# Editing a minibinder against enolase-phosphatase E1

The target was enolase-phosphatase E1 from Hyphomicrobiales.

Target sequence: MTIKAILTDIEGAAGPASFLKDILLPYAREHLGAFIAAHAEDDGIEEALEEAGRLMGGFSLKPDEAEALLQRWMKQGRNPTPLKIIQGRIWQQGYEAGAFTAEIFPDVAPSLGAWKNAGIRLFTYSSSSELAQRLWLGSAGAEVFEGFFDTRVGQKLEEESYKAIAEQLALPAAEILVLSGNEDELDAAKAAGLATALIAREGGGGGNHPVAADFASVTIG

Starting binder sequence: QFNFSNMTSEEREEMIRALEEMLREIEDEISDVLSDGNYDEDELRILQKQRALAISLLARLRQ

Here is the predicted structure of the unmutated complex.
């Protein structure tokens, strides 16, 4: 089967996992309180804070309570939609202020360009919000990607998520190549009939998946 | 507030148990932080706000 689309993760595949862990997440934790204080009534933010209260049983949360809840979710490694929205906006401010610069592996942009020039449709699938994904990939990434999937389509460890993506792309599953640094995500994609490649930025085998050291090493055809 | 009109008894009990577990976890974390003779005041402040949240929500559910 000829590959017609690539569906790629960002964390650990296109960019180092350390950028999320050591830069983005600490920045969000540090700035959450000030952000809520300044923006609680802004469109999109007010709705996100109301949804956070609904997830906790319908409570109306004061700003300090919302901060406490969102901090707790981050500590627990949970990523509910209200948290994703607020994190994305905090990171947007951080990028705009020059507090950090997105970290992308150097092989990524040329490989994406080559695939797009070959007629391959490009998509992301990440646990982060679409805003966060666009910010990490930068303007060049936005120009090459046709779409950005997040967990609104489903969780990345669930086979049905990949089936839903293939259906939305209107492509046979076998014509979609999934790139990820996470073998369990690739297992779910493979169970859905998608092609897979493990992006092994730190080495290692792929189990039941072809291994590429970077995007430039990925075999399409 | 919307809790009382929108939750079944079973959902309320499940939320109470989840909040009780959250509160225990937070209190353990506070104890760990305080056992360090040179604890981080910002970390403690955040944990105390999380504790207050859990207590407040439990009080609302148990009404």
């Amino acid at each position: 089967m000829t590959i017609k689309a690539i569906l790629t993760d960002i964390e650990g595949a296109a960019g180092p996992a350390s950028f999320l862990k050591d830069i983005l997440l600490p920045y969000a934790r540090e700035h959450l309180g000030a952000f809520i204080a300044a923006h609680a009534e802004d469109d999109g933010i007010e709705e996100a804070l109301e949804e956070a209260g609904r997830l906790m049983g319908g409570f109306s949360l004061k700003p300090d309570e919302a901060e406490a809840l969102l901090q707790r979710w981050m500590k627990q490694g949970r990523n509910p939609t209200p948290l994703k929205i607020i994190q994305g906006r905090i990171w947007q401010q951080g990028y705009e202020a020059g507090a950090f610069t997105a970290e992308i592996f150097p092989d990524v942009a040329p490989s994406l360009g080559a695939w797009k020039n070959a007629g391959i449709r490009l998509f992301t699938y990440s646990s982060s919000s679409e805003l966060a994904q666009r910010l990490w990939l930068g303007s060049a990434g936005a120009e090459v990607f046709e779409g950005f999937f997040d967990t609104r389509v489903g969780q990345k460890l669930e086979e049905e998520s990949y089936k839903a993506i293939a259906e939305q792309l209107a492509l046979p599953a076998a014509e979609i190549l999934v790139l990820s640094g996470n073998e369990d995500e690739l297992d779910a994609a493979k169970a859905a009939g998608l092609a897979t490649a493990l992006i092994a930025r730190e080495g290692g085998g792929g189990g039941n998946h072809p291994v590429a050291a970077d995007f430039a090493s990925v075999t399409i055809g | 507030q919307f809790n009382f009109s929108n939750m079944t008894s079973e959902e309320r009990e499940e939320m109470i148990r989840a909040l009780e577990e959250m509160l225990r976890e937070i209190e353990d974390e506070i104890s760990d932080v305080l056992s360090d003779g040179n604890y981080d005041e910002d970390e403690l402040r955040i944990l105390q706000k999380q504790r207050a949240l859990a207590i407040s929500l439990l009080a609302r559910l148990r009404q």

All structures and outcomes here were computed, with nothing measured in an assay.

1. If I had to sum up the predicted effect of binder Leu57 to Phe in a word, it'd be neutral. In the binder's second helix, Leu57 rested against the target's Phe59. The larger ring kept that contact and reached target Met56 and Leu61, while binder Phe4 settled against target Gly57. The extra contacts brought no clear benefit, suggesting that leucine already covered this hydrophobic patch well enough. The starting design stayed in place.

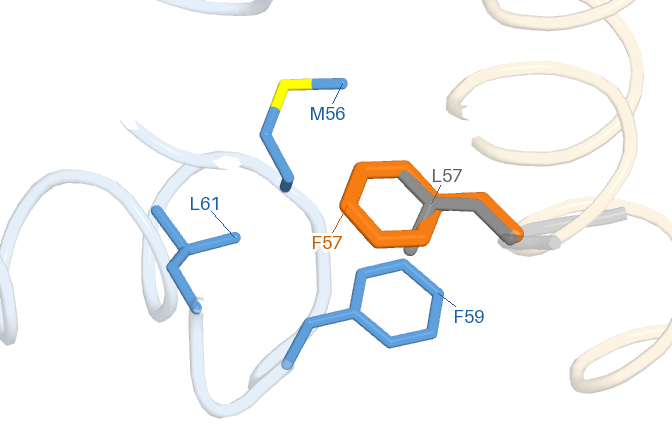
Binder Leu57 to Phe, with the old side chain in gray, the new one in orange, and target Met56, Phe59 and Leu61 in blue. Only one of the repeated predictions is pictured each time, with dashes for its possible hydrogen bonds; the text counts only contacts that most of the models share.

2. The calculations indicated that binder Met7 to His and Arg45 to Trp together favored complex formation. In the binder's opening loop, Met7 had leaned on target Gly57, and histidine instead formed a hydrogen bond to that residue's backbone. Binder Met15 also shifted from target Met56 to Gly57 and Phe59. Position 45, in the second helix, had no lasting target contact with either side chain. The hydrogen bond was a plausible source of the gain, since glycine leaves its backbone accessible, but neither edit was tested alone. Both were carried forward.

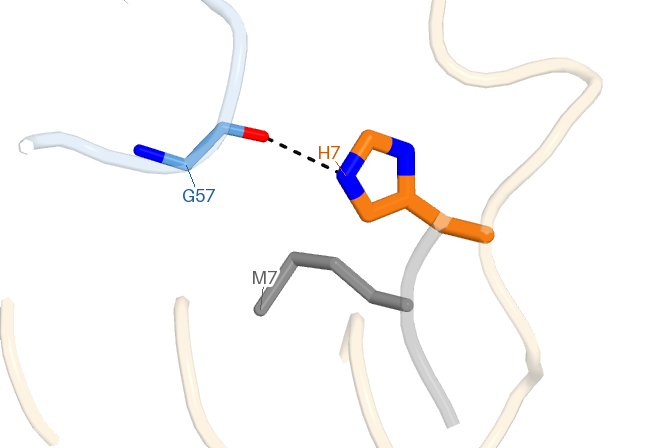
Binder Met7 to His, beside target Gly57.

3. Following binder Leu53 to Trp and Arg60 to Val, the complex was predicted to be far less stable. Both positions lay in the second helix. Leu53 had nestled against target Glu65, Ala68 and Leu69, while Arg60 had touched target Phe59, hydrogen-bonded to the Ser60 backbone and formed a salt bridge with Glu65. The mutant could not be placed reliably on the target. Tryptophan may have been too bulky, and valine could not supply arginine's polar contacts, so either might have done the damage. Neither was kept.

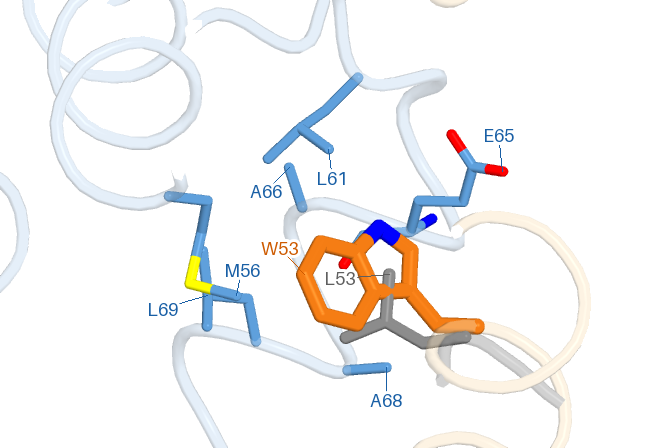
Binder Leu53 to Trp, overlaid on the earlier design's pose near target residues including Glu65, Ala68 and Leu69.

4. The binder's Ile46 to Asn mutant was a keeper, predicted to bind better than the best design so far. Ile46, in the second helix, had lain against target Gln71, whereas asparagine made no persistent contact. Nearby, binder Lys49 gained a salt bridge with target Glu67. A small polar residue may have suited this polar edge of the interface, or let the neighboring charges pair up.

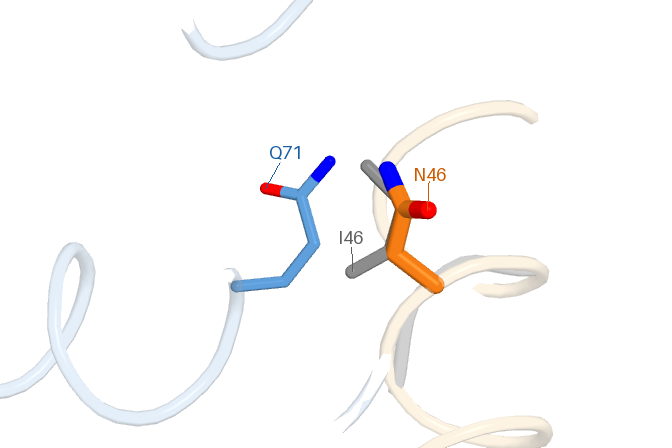
Binder Ile46 to Asn, shown with target Gln71.

5. With Arg60 to Leu introduced into the binder, binding was expected to weaken greatly. No trustworthy bound arrangement emerged for this second-helix mutant. Leucine could in principle cover target Phe59, but its side chain could neither hydrogen-bond to the target's Ser60 backbone nor pair with its Glu65. This lone edit showed that Arg60 mattered to the prediction, probably through those polar contacts, and the arginine stayed.

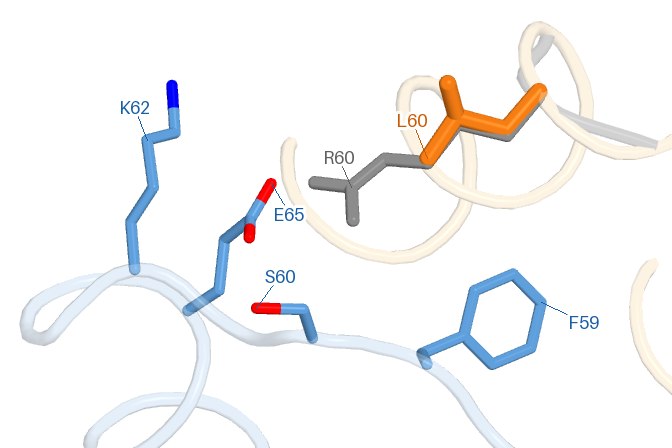
Binder Arg60 to Leu, superimposed on the earlier design's pose with target Phe59, Ser60, Lys62 and Glu65.

6. Following Glu25 to Gln, the binder was predicted to hold the target about as strongly as before. Glu25, in the first helix, had formed a salt bridge with target Arg72, and the uncharged glutamine only grazed target Arg72 and Gln76. That bridge appeared dispensable, perhaps because binder Glu29 also paired with the same arginine. The edit was not adopted.

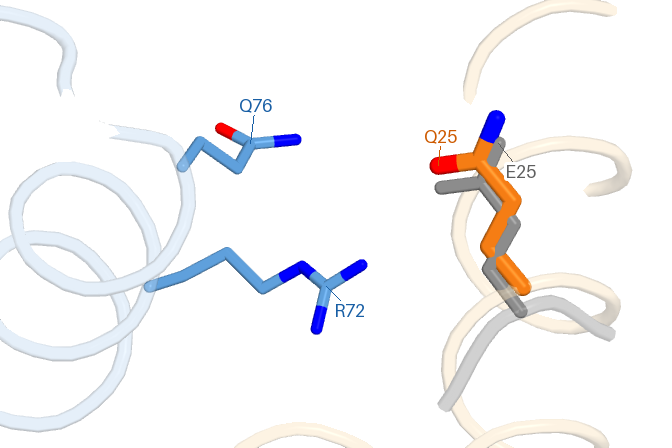
Binder Glu25 to Gln, near target Arg72 and Gln76.

7. In a word, the computed verdict on binder Met15 to Ile with Glu29 to Asp was better. Both first-helix positions kept their partners: isoleucine sat against target Gly57 and Phe59, and aspartate retained the salt bridge with target Arg72 and the contact with Lys75. Binder Glu25 traded its bridge to target Arg72 for a hydrogen bond to Gln76. Binder Leu47 lost touch with target Lys75, and binder Ser56 lost its hydrogen bond to target Glu65. The shorter, less flexible side chains may have fitted more easily, though the contacts did not clearly explain the gain. Both edits were carried forward.

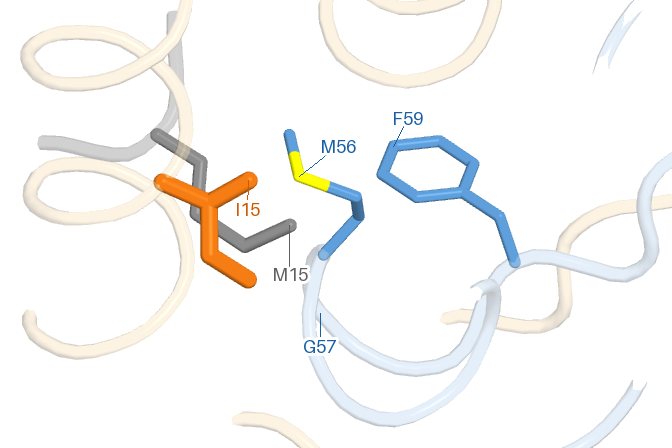
Binder Met15 to Ile, alongside target Met56, Gly57 and Phe59.

8. The calculations indicated that binder Ser9 to Pro and Arg17 to Glu were together neutral toward complex formation. Neither first-helix position held a steady contact with the target before or after. That probably explained why a stiffer backbone and a reversed charge made so little difference. The best design so far was unchanged.

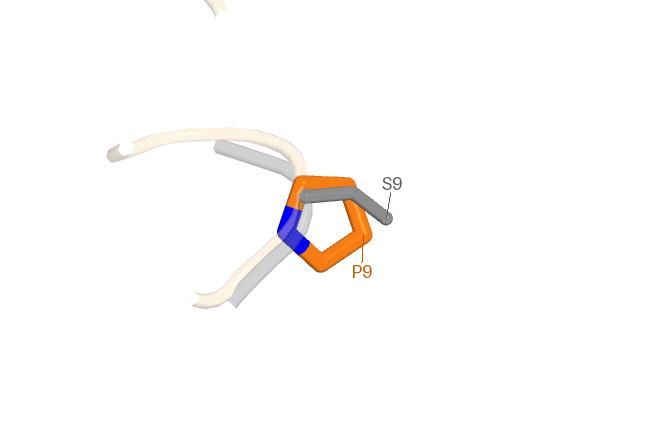
Binder Ser9 to Pro, with no target residue close enough to draw.

9. Following binder Glu25 to Asn and Leu61 to Phe, the modelled complex was far less stable. Glu25 had hydrogen-bonded to target Gln76, and Leu61, near the end of the second helix, had touched target Phe59. The mutant's placement was too uncertain to read new contacts from. Because position 25 had tolerated glutamine, crowding by the new ring was a reasonable suspect, but the shorter asparagine could not be cleared. Both edits were discarded.

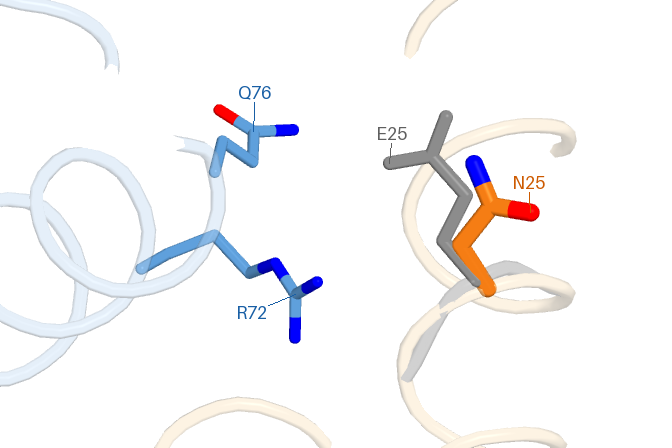
Binder Glu25 to Asn, laid over the earlier design's pose with target Arg72 and Gln76.

10. The binder mutant with Ile26 to Trp and Leu53 to Lys was one to drop, with far worse predicted binding. Ile26, in the first helix, had rested along target Arg72, and Leu53 had fitted among target Glu65, Ala68 and Leu69. No dependable pose was found. Lysine may have pushed a charge into a largely nonpolar spot, despite the nearby glutamate, and tryptophan may have crowded the target's arginine. Their effects could not be separated.

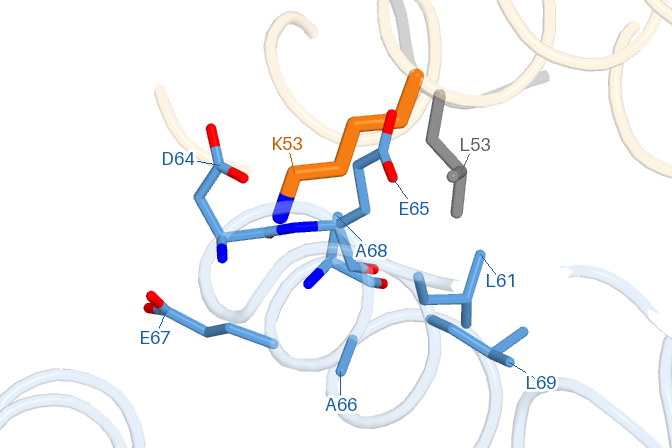
Binder Leu53 to Lys, overlaid on the earlier design's pose among target residues including Glu65, Ala68 and Leu69.

11. With Gln1 to Ser and Leu61 to Val introduced into the binder, binding was expected to improve. At the tip of the opening loop, Gln1 had only brushed target Ser60, whereas Ser1 formed a backbone-to-backbone hydrogen bond with it. Valine, meanwhile, retained just a trace of leucine's contact with target Phe59. The smaller side chains may have let the two loops align, although the credit belonged to the pair. Both edits joined the best design so far.

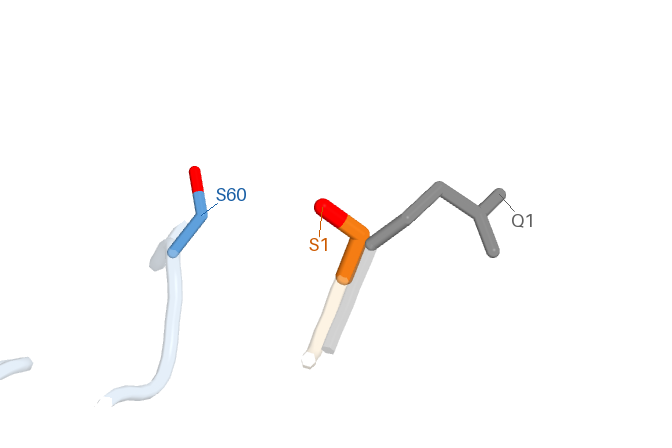
Binder Gln1 to Ser, next to target Ser60.

12. Following Asn3 to Ser and Glu25 to Thr, the binder's predicted affinity stayed about the same. Position 3, in the opening loop, made no lasting target contact either way. At position 25, a hydrogen bond to target Gln76 gave way to one with target Arg72, which looked like an even exchange of polar contacts. Neither edit was retained.

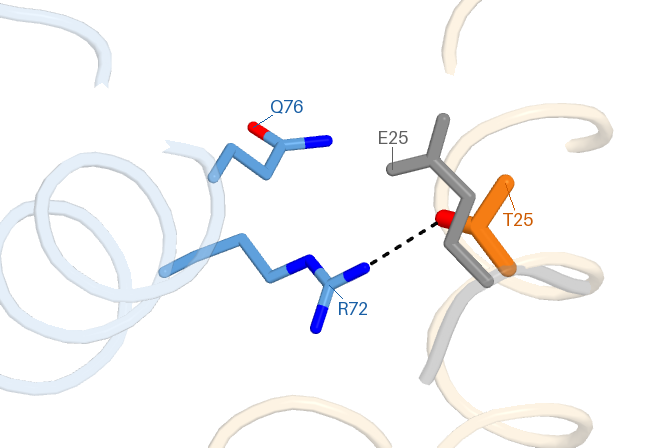
Binder Glu25 to Thr, shown with target Arg72 and Gln76.

13. Summed up in a word, the predicted effect of binder Glu21 to Asp was neutral. The edit shortened a first-helix side chain while preserving its charge, and neither version steadily engaged the target, so there was presumably little for it to alter. Glu21 stayed.

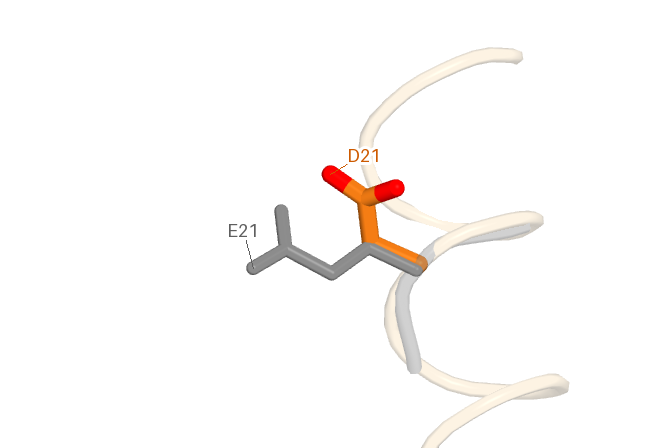
Binder Glu21 to Asp, with no target residue near enough to appear.

14. The calculations indicated that binder Asn3 to Tyr and Asp29 to Met strongly disfavored complex formation. Unlike asparagine, the loop tyrosine reached target Gly58 and Phe59, but only faintly. Methionine gave up aspartate's salt bridge with target Arg72 and its contact with Lys75. Binder Met22, Glu25 and Gln50 also lost contacts with target Met56, Gln76 and Gln71, respectively. Binder Ser56 regained its hydrogen bond to target Glu65, but binder Arg60 came close to another positive charge, target Lys62. Removing the acid from a basic patch seemed the likelier cause, though the tyrosine may have contributed. The pair was rejected.

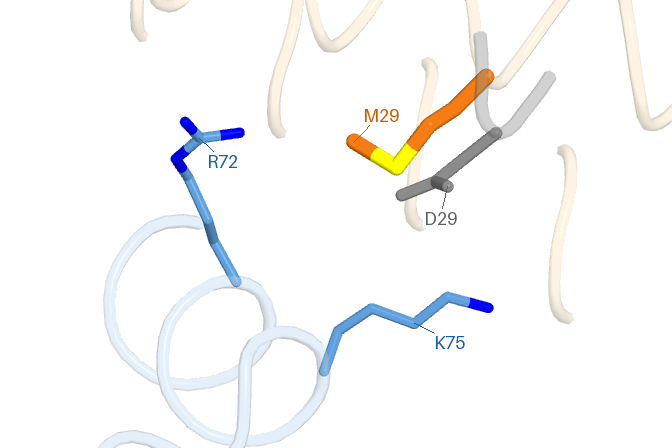
Binder Asp29 to Met, near target Arg72 and Lys75.

15. Following binder Leu19 to Phe and Arg60 to Trp, the complex was computed to be much less stable. Leu19, in the first helix, and Arg60 had both pressed against target Phe59, and the mutant had no reliable position on the target. Losing arginine's bonds to target Ser60 and Glu65 would fit the earlier result with leucine at position 60, though two new aromatic side chains could also have overfilled the site. Neither edit was kept.

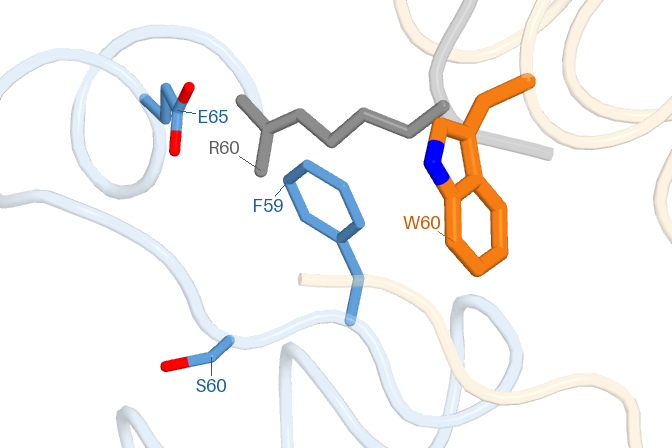
Binder Arg60 to Trp, superimposed on the earlier design's pose with target Phe59, Ser60 and Glu65.

The best design overall was mutant 11, which carried Gln1 to Ser, Met7 to His, Met15 to Ile, Glu29 to Asp, Arg45 to Trp, Ile46 to Asn and Leu61 to Val. It was predicted to bind far better than the starting design, with a confidently modelled interface.

Final binder sequence: SFNFSNHTSEEREEIIRALEEMLREIEDDISDVLSDGNYDEDELWNLQKQRALAISLLARVRQ

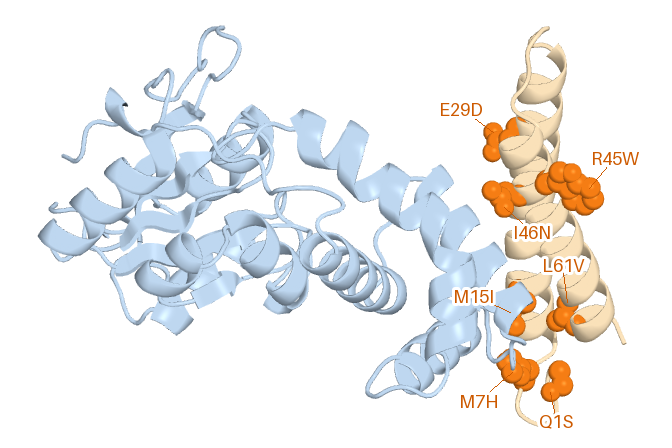
The whole final complex, with the target in pale blue, the binder in pale orange and the side chains that differ from the start as orange spheres.

At the target's loop, the predictions favored hydrophobic cover combined with hydrogen bonds to the backbone. Binder Phe2, Ile15, Leu19 and Leu57 gathered around target Phe59, while binder Ser1 and His7 bonded to target Ser60 and Gly57, respectively. The clearest preference was for arginine at binder position 60, which linked that loop to target Glu65. Every mutant that replaced it fared far worse.

Along the target's helix, the predictions favored leucine at binder position 53, against target Ala68 and Leu69, and an acid at binder position 29, facing target Arg72 and Lys75, although the evidence for both came from paired edits. The binder's nonpolar Met22 and Ile26 and its hydrogen-bonding Gln50 also engaged target Arg72, and binder Glu43 paired with target Lys75. At the edges, binder position 46 did better with asparagine than isoleucine, and position 25 tolerated glutamine or threonine.

The predictions argued against removing the charges at binder positions 29 and 60, or putting bulk or charge at 53. Larger aromatic residues at the interface offered no advantage: phenylalanine at 57 was neutral, and rings at 19, 26, 53, 60 and 61 appeared only in paired edits with far weaker predicted binding.